The binder, a nanobody, covered a mostly helical surface of the polyketide-8 synthase acyl carrier protein from an Acidobacteriota bacterium, where exposed hydrophobic side chains lay among several glutamates. All structures and binding effects here were computed rather than measured, and could be mistaken.

Target sequence: MTLDEAQVAKIRTLIAEIIEVEEDQIGPQTRFEDLGADSLRAIEIMAQLEKTFGVSIHQDRLAEMTTLQGVCTVMQGSPPEEVKACGVTAS

Starting nanobody: QVQLQESGGGLVQAGDSLRLSCTTSGSTFSDLIIGWFRQAPGEEREFGASILSDRRTFYADSVKGRFTISRDNAKNTVYLQMNSLKAEDTAVYYCAAYVPYRVRRSPSGTYWGQGTQVTVSS

Folding the sequences together gives this model.
């Protein structure tokens, strides 16, 4: 359903390592391409997330994985239209 | 570190096929994510296709169904089979390899070849 804060932190750390930036440069809506990421790094992010979390990510969702928020939405397995915020728990 | 050499470019007619090769030097080939990008005159370089170490492939919509990427780990070579070529496929084609952080020394990141020209005349 939702990723907890520790899992989101692991995701941010992994992305920061692959893009070679500091974690604090990665806000929820920061575009990875604005940080210098190329398409090969985007594909590596997807592959490492699958490996680290034991999930399968459909290739069609790769275009949504351009921000931390987008990555979290894809990791939750939710359709893009149904999820408005990632990593925020609200009742 | 990682060096990439493209070959197979040339002048062809619309509807023809062409196969590009990208040969790498270095002991880390099996760990690399390798892809093909292209850049037409006056345009930004765009992603075309890539292949992971487990042979999973990714394609831009503009080439899906016409281009096929494959790898031969024994020859340290990645191929791009381009079928049903169109005039808009005219570009310099670049091979690129991303060195993952787990095999990274210094320097790290994405390595590029010099490019090979593909020209498709109508």
């Amino acid at each position: 359903m939702t990723l907890d804060e520790a899992q989101v932190a692991k995701i941010r750390t992994l992305i920061a390592e692959i893009i070679e930036v500091e974690e604090d440069q990665i806000g929820p809506q920061t575009r990875f391409e604005d940080l210098g990421a190329d398409s090969l790094r985007a594909i590596e992010i997807m592959a490492q997330l699958e490996k680290t979390f034991g999930v399968s990510i459909h290739q069609d969702r790769l275009a949504e994985m351009t921000t931390l928020q987008g990555v979290c939405t894809v990791m939750q397995g939710s359709p893009p239209e149904e999820v408005k915020a990632c990593g925020v728990t609200a009742s | 570190q990682v060096q990439l050499q493209e070959s197979g470019g040339g002048l062809v007619q619309a509807g023809d096929s062409l196969r590009l090769s990208c040969t790498t030097s270095g002991s880390t080939f099996s760990d690399l994510i390798i892809g093909w990008f292209r850049q037409a005159p006056g345009e930004e370089r765009e992603f075309g296709a890539s292949i992971l170490s487990d042979r999973r492939t990714f394609y831009a919509d503009s080439v899906k169904g016409r281009f096929t990427i494959s790898r031969d780990n024994a020859k340290n070579t990645v191929y791009l089979q381009m079928n049903s070529l169109k005039a808009e496929d005219t570009a310099v084609y670049y091979c690129a390899a991303y060195v993952p952080y787990r095999v990274r020394r210094s320097p790290s990141g994405t390595y590029w070849g010099q490019g090979t020209q593909v020209t498709v005349s109508s």

Numbering runs sequentially along each chain, not by an antibody scheme. At the start, the binder's framework and CDR2 loop covered the target's L40, I43 and M46, while CDR3 reached the target's I18, E20 and E44. Each variant was built on the best design so far and compared with it, and only predicted improvements were carried forward.

## Variant 1: A97Q

A97Q was predicted to bind about as well as the starting design. The alanine only grazed target L40, and the longer glutamine found no lasting partner.

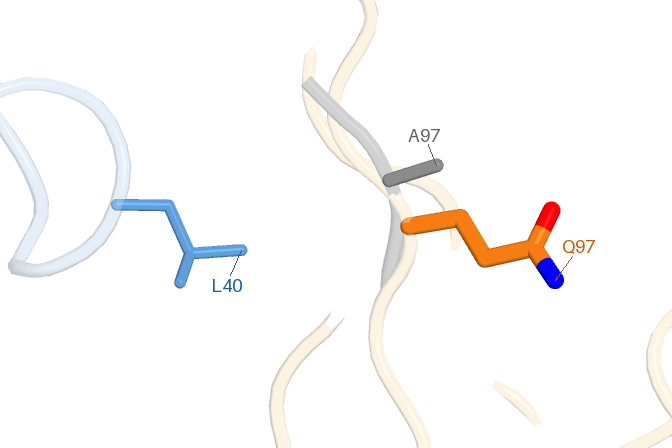
A97Q near target L40, with the old side chain gray, the new one orange and target residues blue. The close-ups each come from a single predicted structure, whose polar contacts are dashed; the text goes by what most predictions agree on, which may be fewer bonds.

## Variant 2: L32N/T110P

With L32N/T110P, predicted binding diminished. Binder position 32 made no steady contact either way. Proline rested against target D38 and L40 but lacked the hydroxyl with which threonine had hydrogen-bonded to D38. That loss may have mattered, although the substitutions were not separated.

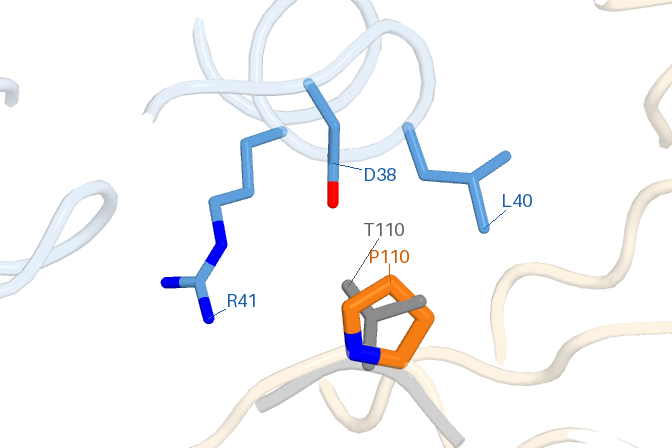
T110P beside target D38, L40 and R41.

## Variant 3: Y98R

Y98R was expected to improve binding and was carried forward. Like tyrosine, arginine lay against target L40 and R41 and hydrogen-bonded to the backbone of target I18. It also formed a salt bridge with target E44, which plausibly outweighed repulsion from R41. Nearby, binder Y101 gained packing against target L14 and a backbone hydrogen bond to E44.

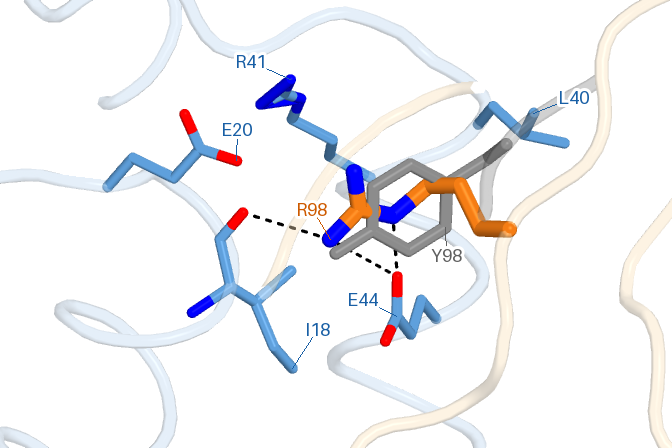
Y98R among target I18, E20, L40, R41 and E44.

## Variant 4: R56Y/T57I/Y101R

R56Y/T57I/Y101R was modelled as looser than the best design so far. Binder position 56 traded its salt bridge with target E50 for a hydrogen bond, though binder R55 took over the bridge, and the backbone at position 57 bonded to target Q59. Arginine at 101 gave up tyrosine's packing against target L14, I18 and Q48, possibly a costly loss of nonpolar contact.

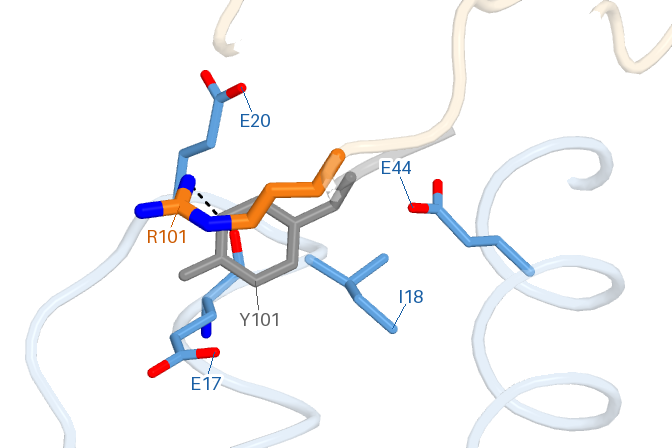
Y101R near target E17, I18, E20 and E44, with the old binder laid onto the new pose.

## Variant 5: R55G/S106R

Predicted binding was essentially unaffected by R55G/S106R. Neither position engaged the target steadily before or after, suggesting that an arginine adds little without a partner.

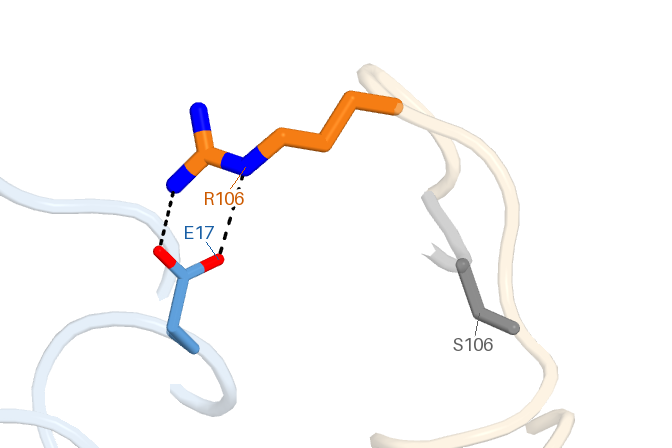
S106R near target E17, with the old binder laid onto the new pose.

## Variant 6: R98S/V99F/Y101D

R98S/V99F/Y101D was expected to weaken binding greatly. The complex could not be modelled reliably, so the new contacts were unknown. Serine could not reproduce the salt bridge to target E44, and aspartate put a negative charge where tyrosine had met target L14, E17 and I18. Either might have hurt, as might the added bulk at binder position 99.

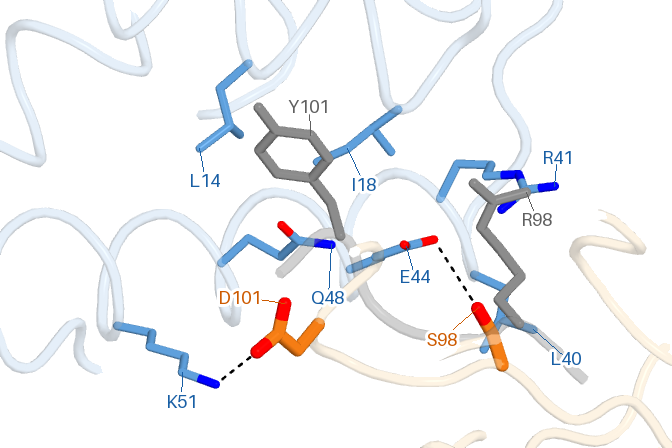
R98S and Y101D with target residues including L14, I18, R41 and E44.

## Variant 7: I33V/R56F

I33V/R56F was predicted to bind far more loosely, and no trustworthy arrangement of the complex emerged. Valine shortened a side chain that had leaned on target L40 and E44, while phenylalanine removed the charge paired with target E50. Their shares of the damage remained unknown.

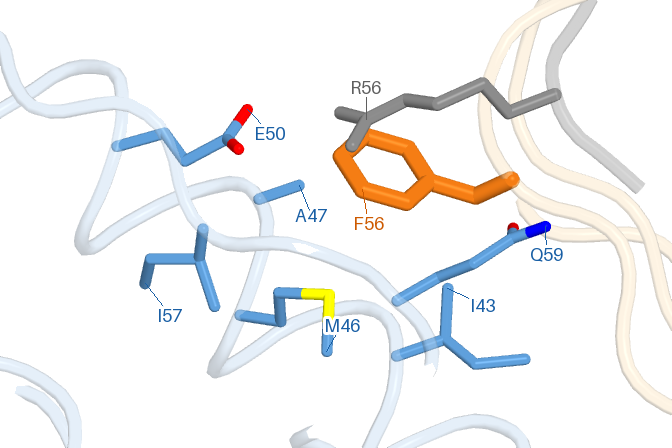
R56F with target residues including M46, A47 and E50.

## Variant 8: R55G/V99I/Y101V

Computed binding was enhanced by R55G/V99I/Y101V, and all three substitutions were kept. Binder position 55 still lacked a steady partner, and 99 still only brushed target E44. Valine at 101 lost target L14 but retained packing against E17, I18 and Q48 and the backbone hydrogen bond to E44. A compact hydrophobic residue may fit more easily here, but the contacts did not explain the gain.

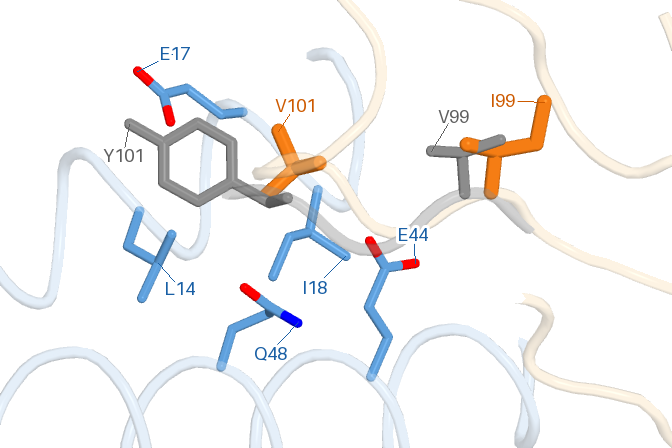
Y101V and V99I near target L14, E17, I18, E44 and Q48.

## Variant 9: P107I/G109H

P107I/G109H was expected to strengthen binding and joined the best design so far. Neither new residue held a steady contact, and glycine's backbone hydrogen bond to target E20 disappeared. Elsewhere, binder P100 gained packing against target E44 and Q48, and binder V101 exchanged packing against Q48 for a backbone hydrogen bond, while binder R102 and R104 lost contacts. The benefit may have been indirect, through a reshaped CDR3.

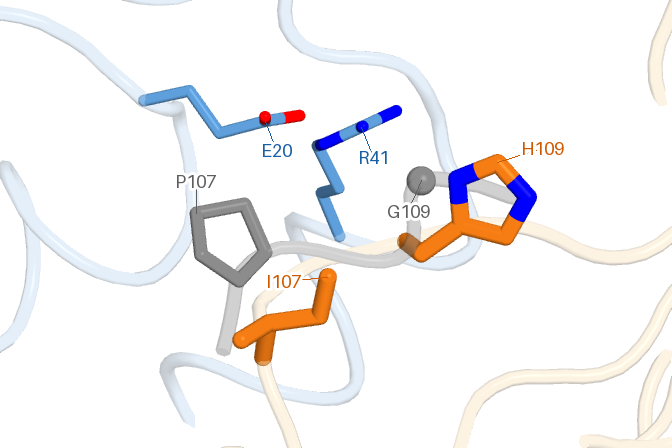
G109H and P107I near target E20 and R41.

## Variant 10: P100G

P100G was modelled as a looser binder. Proline had pressed against target E44 and Q48, whereas glycine scarcely reached Q48. Neighbouring binder V101 also lost its packing against target E17 and I18 and its backbone bond to E44, suggesting that the rigid ring both supplied contact and positioned the loop.

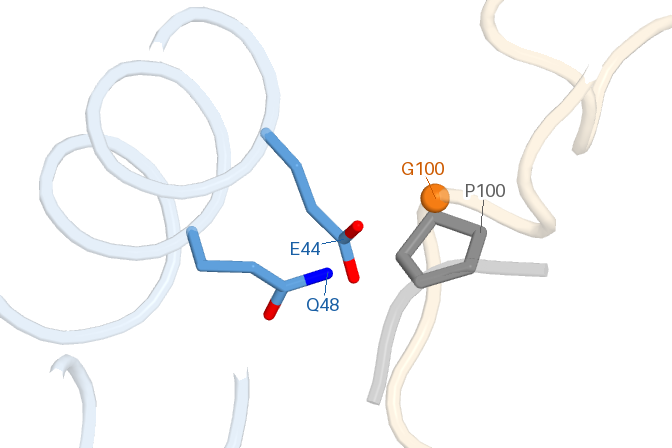
P100G beside target E44 and Q48.

## Variant 11: R102W/S108A

With R102W/S108A, predicted binding fell. Arginine had lain against target L14 and formed a salt bridge with E17; tryptophan settled instead on target A47, Q48 and K51. Alanine lost serine's hydrogen bond to the backbone of target I18. The new aromatic packing apparently did not repay these losses.

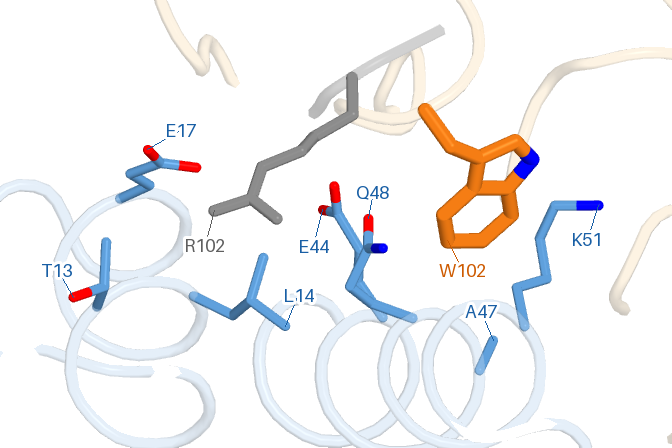
R102W with target residues including L14, E17, A47, Q48 and K51.

## Variant 12: V101Y/I107P/H109G

V101Y/I107P/H109G, which restored three starting residues, was expected to weaken binding sharply. Tyrosine still met target E17 and I18 but lacked the backbone bond to Q48, and the other two residues made only glancing contact. Binder P100 lost its packing, and binder R102 left target L14. This supported the idea that the replaced residues, as a group, helped seat CDR3.

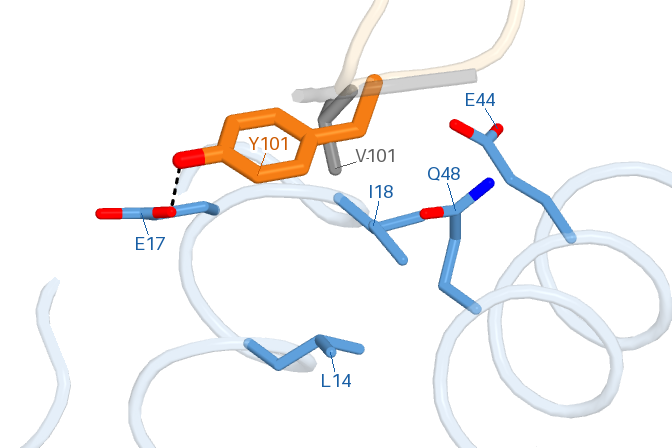
V101Y among target L14, E17, I18, E44 and Q48.

## Variant 13: S50N/R102K

S50N/R102K was predicted to bind much more loosely. Asparagine gained a hydrogen bond to target S39 and packing against I43, but binder T57 lost its backbone bond to target Q59. Lysine kept neither of arginine's contacts with target L14 and E17. Positive charge alone thus seemed insufficient at 102, though S50N may also have contributed.

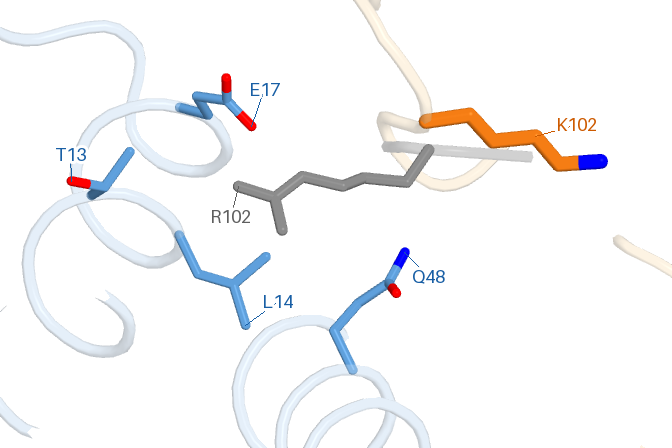
R102K near target T13, L14, E17 and Q48.

## Variant 14: T110M

Computed binding was about the same with T110M, so it was not kept. Threonine had only skimmed target R41, and methionine packed against target L40. However, binder S108 lost its bond to target I18 and its packing against E20, and binder P100 left target Q48, perhaps cancelling the gain.

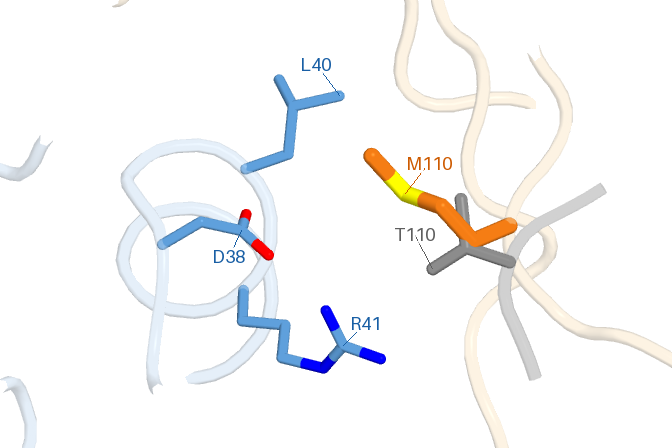
T110M beside target D38, L40 and R41.

## Variant 15: R102E/S108A

R102E/S108A was expected to weaken binding. Glutamate abandoned target L14 and the like-charged E17 for Q48 and a salt bridge with K51. Alanine again lost the bond to target I18, and binder P100 lost its packing. A new ion pair apparently could not offset the disturbed loop.

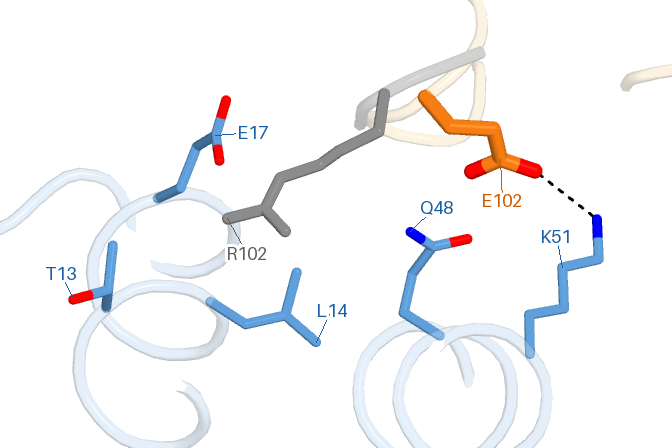
R102E near target T13, L14, E17, Q48 and K51.

## Variant 16: L52F/R102T/S108D

L52F/R102T/S108D was modelled as far looser than the best design so far. Phenylalanine kept leucine's contact with target I43 and added A47. Threonine, however, hydrogen-bonded to target Q48 in place of arginine's contacts with L14 and E17. Aspartate lost serine's hold on target I18 and E20, possibly repelled by the latter.

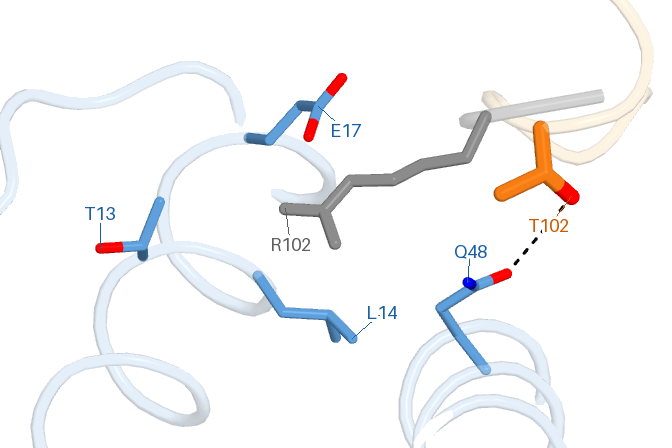
R102T near target T13, L14, E17 and Q48.

## What the predictions favor

The best design overall was variant 9, carrying R55G/Y98R/V99I/Y101V/P107I/G109H. It was predicted to bind far better than the start, with a confidently modelled interface.

Final sequence: QVQLQESGGGLVQAGDSLRLSCTTSGSTFSDLIIGWFRQAPGEEREFGASILSDGRTFYADSVKGRFTISRDNAKNTVYLQMNSLKAEDTAVYYCAARIPVRVRRSISHTYWGQGTQVTVSS

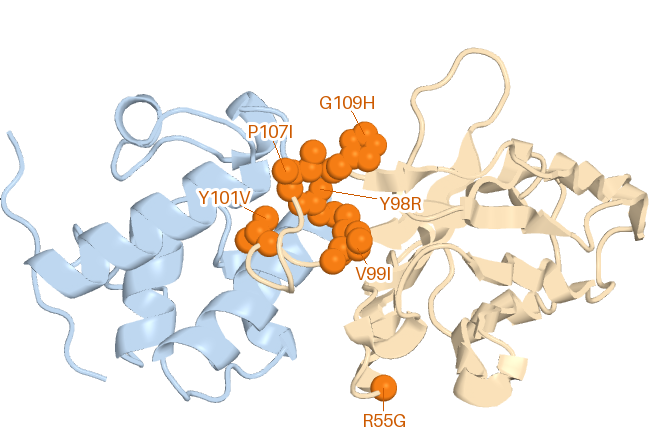
The final complex, with the target pale blue, the binder pale orange and side chains that differ from the start as orange spheres.

The predictions favor a binder that covers the target's hydrophobic patch and pairs arginines with the surrounding glutamates. Binder I33, F37, F47, L52 and F58 supplied the nonpolar cover over target L40, I43, M46 and L62. Binder R56, R98 and R102 paired with target E50, E44 and E17, respectively. Only R98 was tested in isolation, but every variant replacing either of the others fared worse.

In CDR3, the predictions favor a rigid proline at 100 and a compact hydrophobic residue at 101, whose backbone bonded to target E44 and Q48. They also favor the binder's I107/H109 pair, probably for loop shape. A small polar serine at 108 suited the backbone of target I18, though its own contribution was never isolated.

They argue against glycine at binder position 100 and, less certainly because the substitutions came in groups, against acidic residues at 101, 102 or 108 and against giving up the paired arginines, even for lysine or added aromatic packing.